User: A histidine stands out on the helical face of this target, an Hpt domain-containing protein from Bacteroidota. How does an 83-residue minibinder meet it?

The target sequence: MIVDLSYLRENTGNDPDVLRELAGIFISQVQELNQSMQESLKLRDWDQLARQAHKAKTTVAIMGLHGLAQKLKQLELDILSGKDEDLYAECVSAFLQTSQQAIDELHKLIPDLSLKNT

The starting binder: MKFALYINVFAINKKLAKHAEDFKPALKNENYEKAKEFIRKAVIDVIKEAGEEIDEEEVDDLVDFLFEFYLRRYRRYIKKLLQ

The predicted pose of the binder on its target:
């Protein structure tokens, strides 16, 4: 399990509504990044991919996913320096797979996450 | 990574509450630049209290994320009360 619920509860002051809203924003942003990063890969738009990696880094770091944030920082740096271009798709795929695992864990840990009017 | 990993939304809420008379009207009047300025002050205060270095790019990113958070909560709550 890569989601640290104790970290998230502490950072939200043990307020379940705040926690649920932060998790909801994370899920929404990951879904948007999933589409936009794959489009940038297809178009070979490296400037956009670097910006998307930068945004993804912030998003996962706020949720306490520090290892994933470090990998996204490295991807951003590699793109900006023009290094390891042949690995970008694999790095994006790994980010999306790990982020999906985090989303699945959040749904298990926060029972009413999908229900906005509980 | 020197990212502000220990930024606590609860701590930011407490700092921002000290400016409620200015922050809430900024959101109400859709003065989003001013609303972000208050969020930025709160974020910087929390980072300084934690003894961490200020990184302007990381602060900007955090402010943008938190602005979406506060705007969503404000719109949902105030829309029900004020129409």
């Amino acid at each position: 399990m890569i989601v640290d619920l104790s970290y998230l509860r502490e950072n939200t002051g043990n307020d379940p509504d705040v926690l649920r809203e932060l998790a909801g924003i994370f899920i929404s942003q990951v879904q948007e990044l999933n589409q936009s990063m794959q489009e940038s890969l297809k178009l070979r738009d490296w400037d956009q991919l670097a910006r998307q990696a930068h945004k993804a880094k912030t998003t996962v770091a706020i949720m306490g996913l520090h290892g994933l944030a470090q990998k996204l920082k490295q991807l951003e740096l590699d793109i900006l320096s023009g290094k390891d271009e042949d690995l970008y798709a694999e790095c994006v795929s790994a980010f999306l797979q790990t982020s999906q695992q985090a989303i699945d864990e959040l749904h298990k840990l926060i029972p009413d996450l999908s229900l906005k009017n509980t | 990574m020197k990212f502000a990993l220990y930024i606590n939304v609860f701590a930011i809420n407490k700092k921002l509450a000290k400016h409620a008379e200015d922050f809430k009207p900024a959101l109400k009047n859709e003065n989003y630049e001013k609303a972000k300025e208050f969020i930025r002050k709160a974020v910087i205060d929390v980072i300084k209290e934690a003894g961490e270095e200020i990184d302007e790019e990381e602060v900007d990113d955090l402010v943008d994320f938190l602005f979406e958070f506060y705007l969503r909560r404000y719109r949902r709550y105030i829309k029900k009360l004020l129409q």

Expert: That histidine is target H54, and binder D61 hydrogen-bonds to it. Further along the binder's third helix, F65 and F69 lie against a greasy patch around target L22 and I25, while R76 forms a salt bridge with target E21. Binder V9 and F10 make backbone hydrogen bonds to target N11. All these complexes are models, and every binding outcome is predicted from them rather than measured.

User: With that as the parent sequence, what does F3→K + D45→E do?

Expert: Computed binding stays about level, so the parent sequence stands. Neither position, in the binder's opening loop or second helix, holds a steady target contact before or after. Binder L5 slips off target H66 at no evident cost.

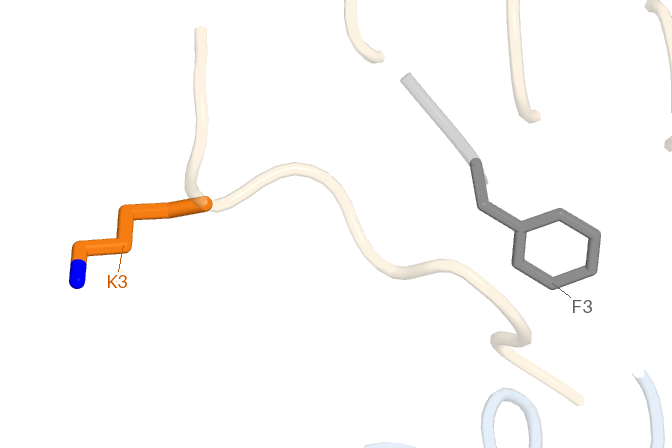
F3→K, with the old binder laid onto the new pose and no target residue near enough to draw; close-ups show old side chains in gray, new ones in orange and target residues in blue. Throughout, dashed lines are the polar contacts of just the one model drawn; the text counts only contacts that most of the models share.

User: And M1→K + F3→R + V9→N + F10→G?

Expert: This candidate is a poorer predicted binder and is dropped. It has no reliable modeled placement. In the parent sequence, M1 touches target K57, A69 and K73, and V9 and F10 meet target N11, L22 and G13. Losing hydrophobic side chains and putting flexible glycine in the first helix could both hurt, but the swaps can't be separated.

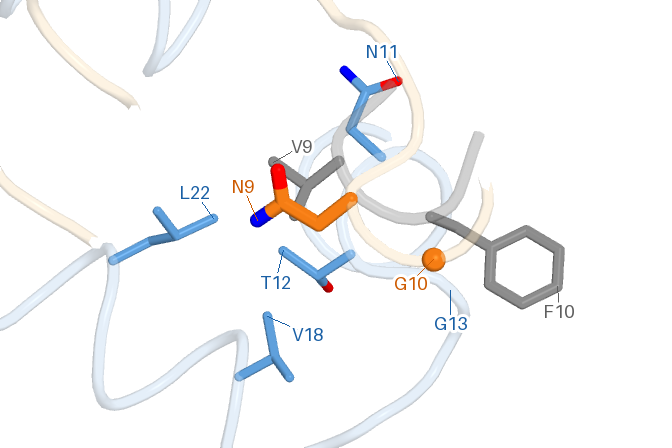
V9→N + F10→G near target N11, T12, G13, V18 and L22.

User: What about F10→R alone?

Expert: Predicted binding is essentially unchanged, and the swap is not kept. Arginine still touches target G13 but lacks the backbone bond to target N11. Binder L5 loses contacts, while binder E57 gains a hydrogen bond to target H54. An aromatic ring seems unnecessary here.

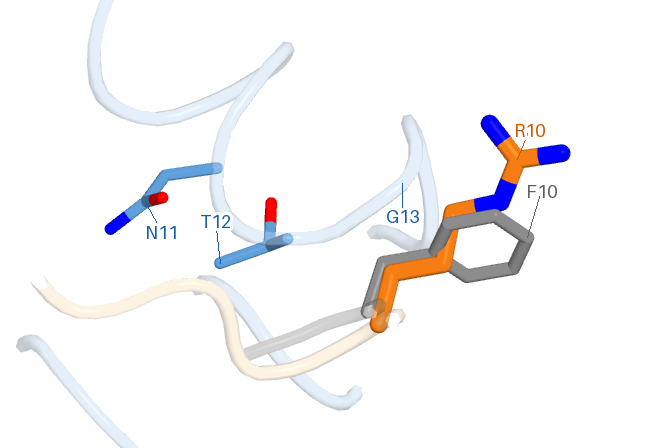
F10→R beside target N11, T12 and G13.

User: How does R72→P fare?

Expert: Computed binding goes down, so R72 stays. The arginine rests against target I25, whereas proline makes no lasting contact, and binder L5 lets go of target Y7 and H66. Proline also lacks the backbone NH that a helix needs, so it may distort the third helix.

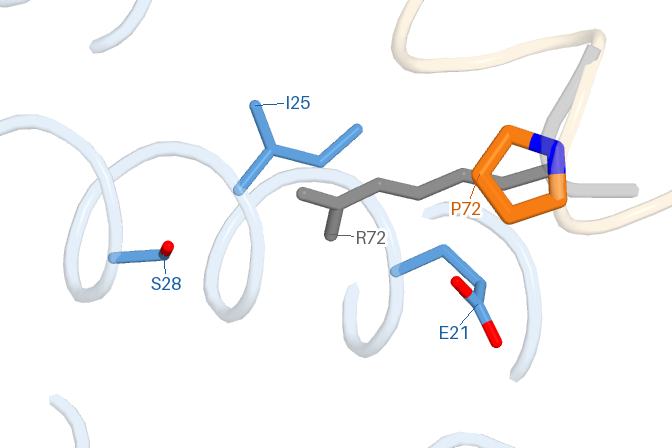
R72→P near target E21, I25 and S28.

User: What happens with I7→L?

Expert: There is no real predicted change, and the parent sequence stays. This loop isoleucine only grazes target N11, while leucine reaches target I62. Binder A4 and V9 pick up target Y7 and V18, and L5 leaves target A61. The added contacts bring no clear benefit.

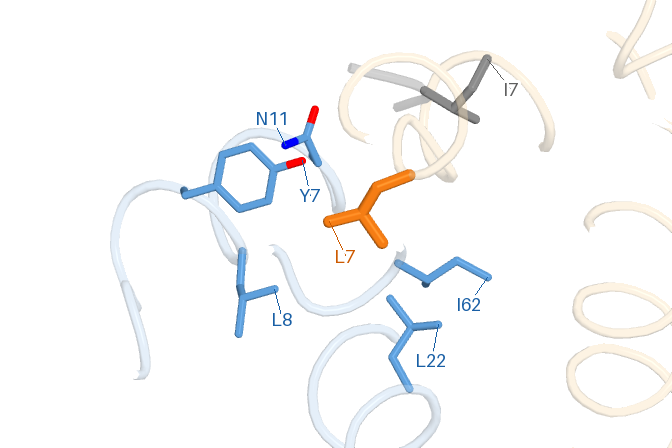
I7→L among target Y7, L8, N11, L22 and I62.

User: And N13→F?

Expert: That is a predicted gain, and it enters the parent sequence. The asparagine, in the binder's first helix, has no steady partner, but phenylalanine reaches target V18, plausibly covering more of the greasy patch. The nearby loop shifts too: binder Y6 meets target H66, and L5 gives up target Y7 and A61.

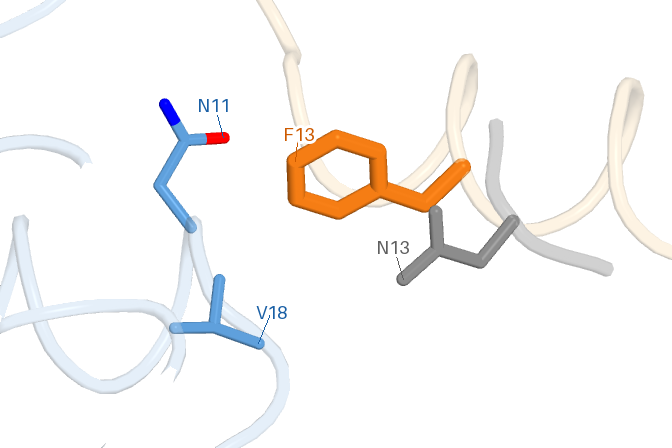
N13→F with target N11 and V18.

User: What comes of L5→K + Y6→R + E58→Y + R73→I?

Expert: A large predicted loss, so none is kept. No trustworthy bound arrangement emerges. In the parent sequence, L5 and Y6 sit around target H66, E58 pairs with target K57, and R73 touches target E21. Removing that salt bridge while adding positive charge nearby may be unfavorable, though no single swap can be blamed.

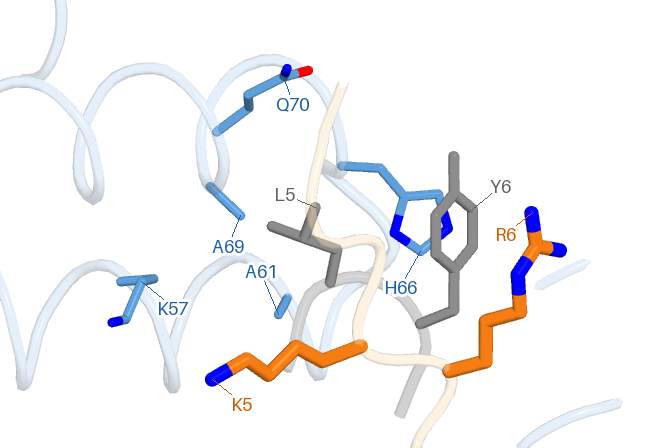
L5→K + Y6→R, with the variant laid onto the earlier design's pose, near target K57, A61, H66, A69 and Q70.

User: How about F10→L?

Expert: This candidate is a better predicted binder and becomes the parent sequence. Leucine keeps phenylalanine's backbone bond to target N11 and its contact with target N11 and G13, while binder V9 loses some contact with N11. The contacts don't explain the gain; leucine may simply suit the start of this helix.

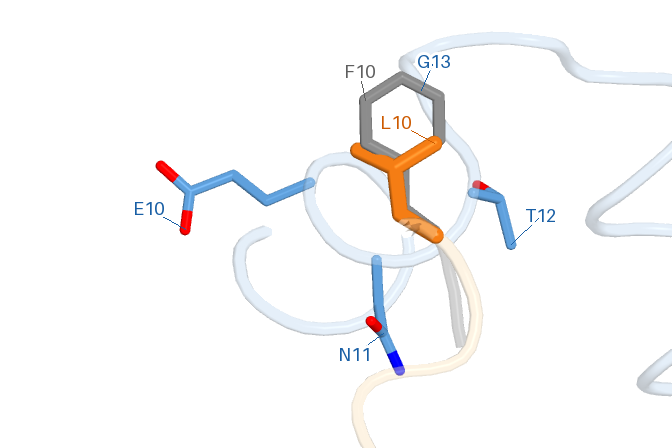
F10→L beside target E10, N11, T12 and G13.

User: What does L5→M + Y6→M + D61→S + F69→S give?

Expert: Computed binding falls sharply, and the candidate is discarded. Its position on the target is uncertain. In the parent sequence, D61 bonds to target R51 and H54, F69 covers target V18, E21, L22 and I25, and L5 and Y6 meet target H66. Serine offers neither charge nor bulk, a plausible but unisolated cause.

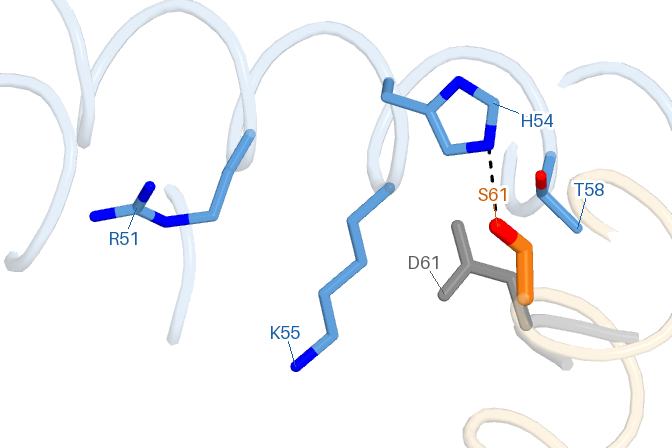
D61→S near target R51, H54, K55 and T58.

User: And F69→V by itself?

Expert: It is a much poorer predicted binder, so F69 remains. Valine still touches target L22 and I25 but no longer reaches V18 or E21. Binder R73 gains contact with target V18 and a salt bridge to target D15, without making up the difference. The patch apparently needs a large side chain, and valine is also a weaker helix former.

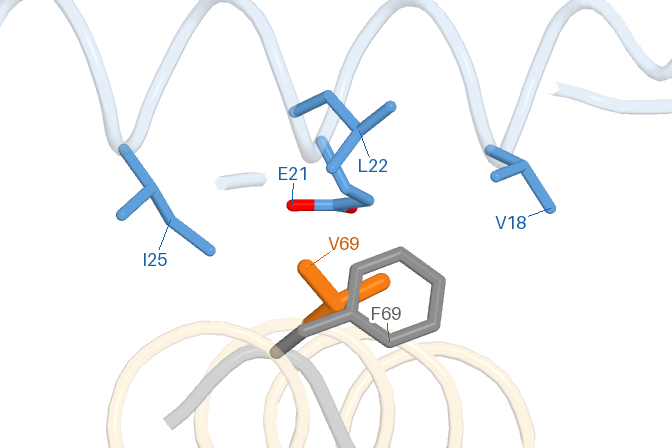
F69→V facing target V18, E21, L22 and I25.

User: What about F13→V + E57→W + D61→A + E68→Q?

Expert: Together they give a predicted loss and are not carried forward. Tryptophan spreads over target A50, R51, H54 and E76, and Q68 keeps the contact with target I25. However, V13 loses target V18, and A61 gives up the bonds to target R51 and H54. Those losses may outweigh the tryptophan's added surface.

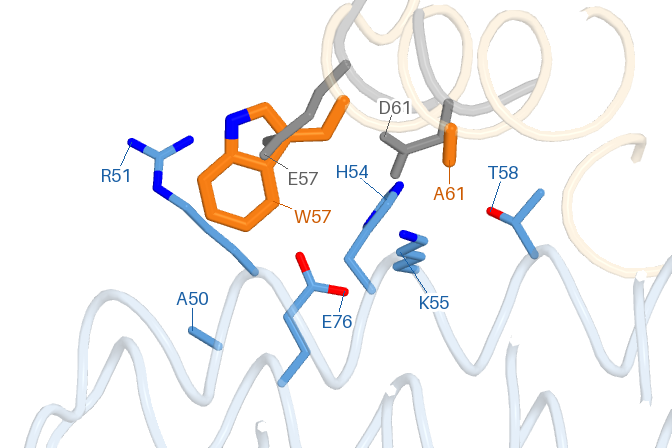
E57→W + D61→A near target A50, R51, H54, K55, T58 and E76.

User: How does Y6→H + I7→V + E58→D + L62→I do?

Expert: Computed binding goes up, and the whole set joins the parent sequence. Binder E58 at this point simply leans on target H54, whereas the shorter D58 hydrogen-bonds to it and forms a salt bridge with target K57. Binder H6 stays against target H66, and V7 keeps target N11 and I62 but drops Y7 and A61. Binder I62 makes less contact than leucine, only brushing target T58. The aspartate's polar bonds could explain the gain, but the credit is shared.

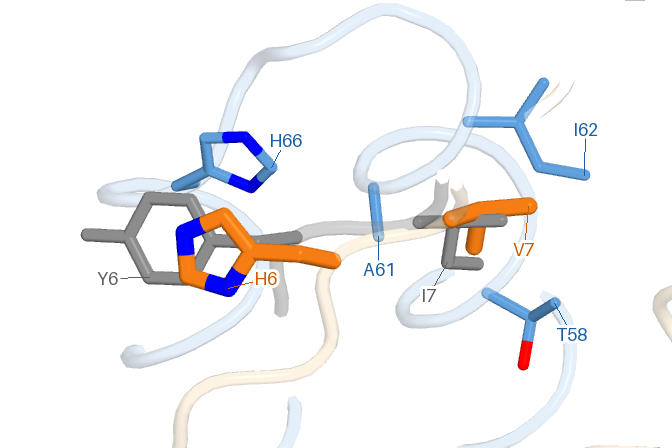
I7→V + Y6→H near target T58, A61, I62 and H66.

User: And M1→S + E57→Q?

Expert: The pair makes a better predicted binder and is kept. Position 1 now has no steady contact with either side chain. Binder Q57 rests on target H54 as glutamate does, but without placing a negative charge beside target E76. Binder L5 also settles against target K57, A69 and Q70. Relief of repulsion is a reasonable reading, though neither swap appears alone.

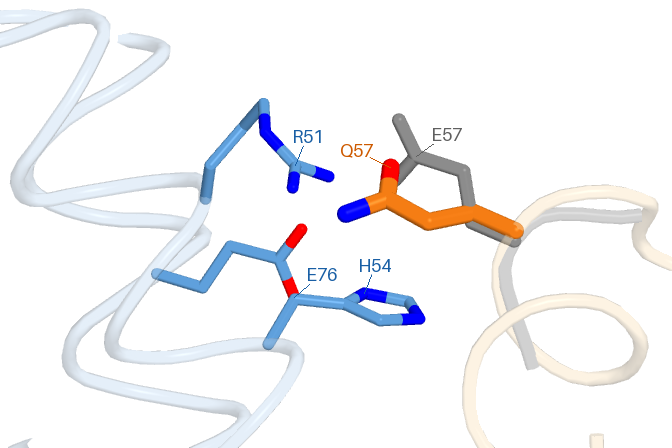
E57→Q beside target R51, H54 and E76.

User: What does A11→G change?

Expert: Computed binding holds roughly steady, and alanine stays. Neither residue at this first-helix position engages the target. Binder L5 loses target K57, A69 and Q70, while binder F3 and F65 gain target Q70 and L22, perhaps an even trade.

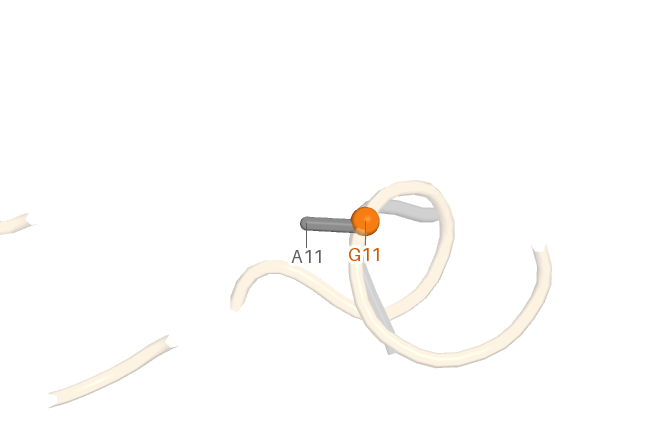
A11→G, with no target residue near enough to draw.

User: How about L5→Q + F65→L + R72→H + R73→M?

Expert: The predicted loss is large, so the parent sequence stands. Binder Q5 loses leucine's contacts and backbone bond around target H66, keeping only a glancing touch. Binder H72 hardly reaches target E21 and I25 and lacks arginine's hydrogen bond to target S28. L65 retains the phenylalanine's partners, and M73 still meets target E21. That points toward positions 5 and 72, without proving it.

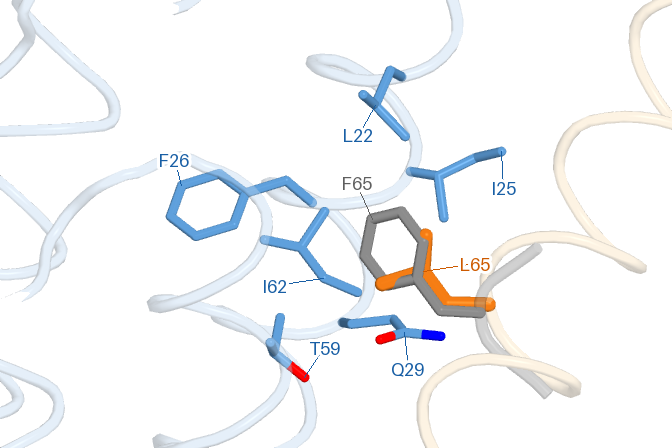
F65→L among target L22, I25, F26, Q29, T59 and I62.

User: And L5→M + N8→F + V9→P + L10→F?

Expert: Computed binding drops steeply, and these swaps are left behind. Binder F8, P9 and F10 all touch target N11, yet the backbone bonds to it from binder positions 7 and 9 disappear. Proline has no NH to donate, which may account for part of that. Binder M5 also loses leucine's hold around target H66, and F10 reverses an earlier gain, so several causes are possible.

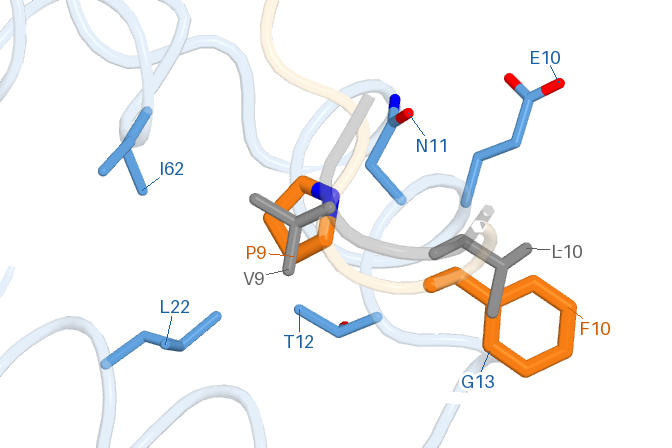
L10→F + V9→P near target E10, N11, T12, G13, L22 and I62.

User: What happens with R73→L?

Expert: The candidate is a poorer predicted binder, and R73 is retained. Arginine lies against target E21, while leucine finds no stable partner. Binder R72 also loses its bond to target S28, and V9 leaves target I62. A long, positive side chain probably suits this acidic edge better.

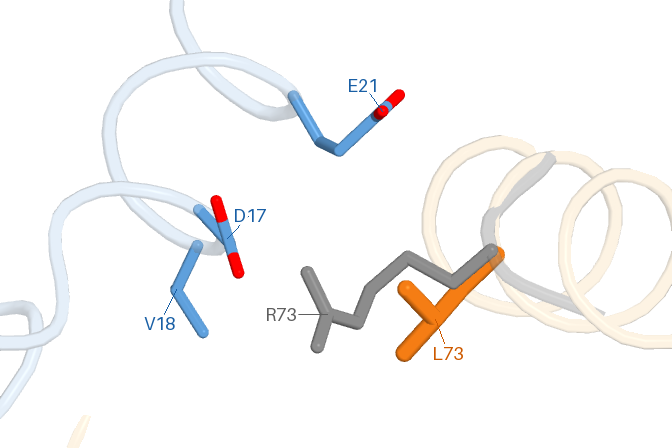
R73→L near target D17, V18 and E21.

User: Which design comes out best overall?

Expert: The one carrying M1→S + Y6→H + I7→V + F10→L + N13→F + E57→Q + E58→D + L62→I. It is a far better predicted binder than the start, with a confidently modeled interface.

Its sequence: SKFALHVNVLAIFKKLAKHAEDFKPALKNENYEKAKEFIRKAVIDVIKEAGEEIDEQDVDDIVDFLFEFYLRRYRRYIKKLLQ

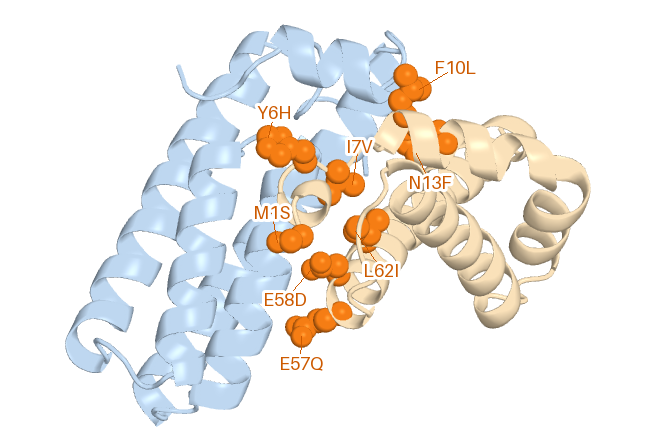
The whole final complex, with the target pale blue, the binder pale orange and side chains that differ from the start as orange spheres.

User: So what does this target want from a binder?

Expert: The predictions favor large hydrophobic side chains over target V18, L22 and I25. Binder F69 has the clearest support, F13 extends the cover, and F65 sits alongside. Near target E21 and S28, they favor arginines at binder positions 72 and 73, with R76 supplying a salt bridge.

At target N11, the favored design has backbone hydrogen bonds from binder V7, V9 and L10, with leucine preferred to phenylalanine at position 10. Around target H54, K55 and K57, it has aspartates at binder positions 58 and 61, with neutral Q57 beside them, and L5 and H6 meet target H66. The evidence for these last two regions comes only from combined swaps.

The predictions argue against shrinking binder F69, replacing R73 with leucine, and putting proline at 72 or possibly 9. Negative charge near target E76 may also be worth avoiding.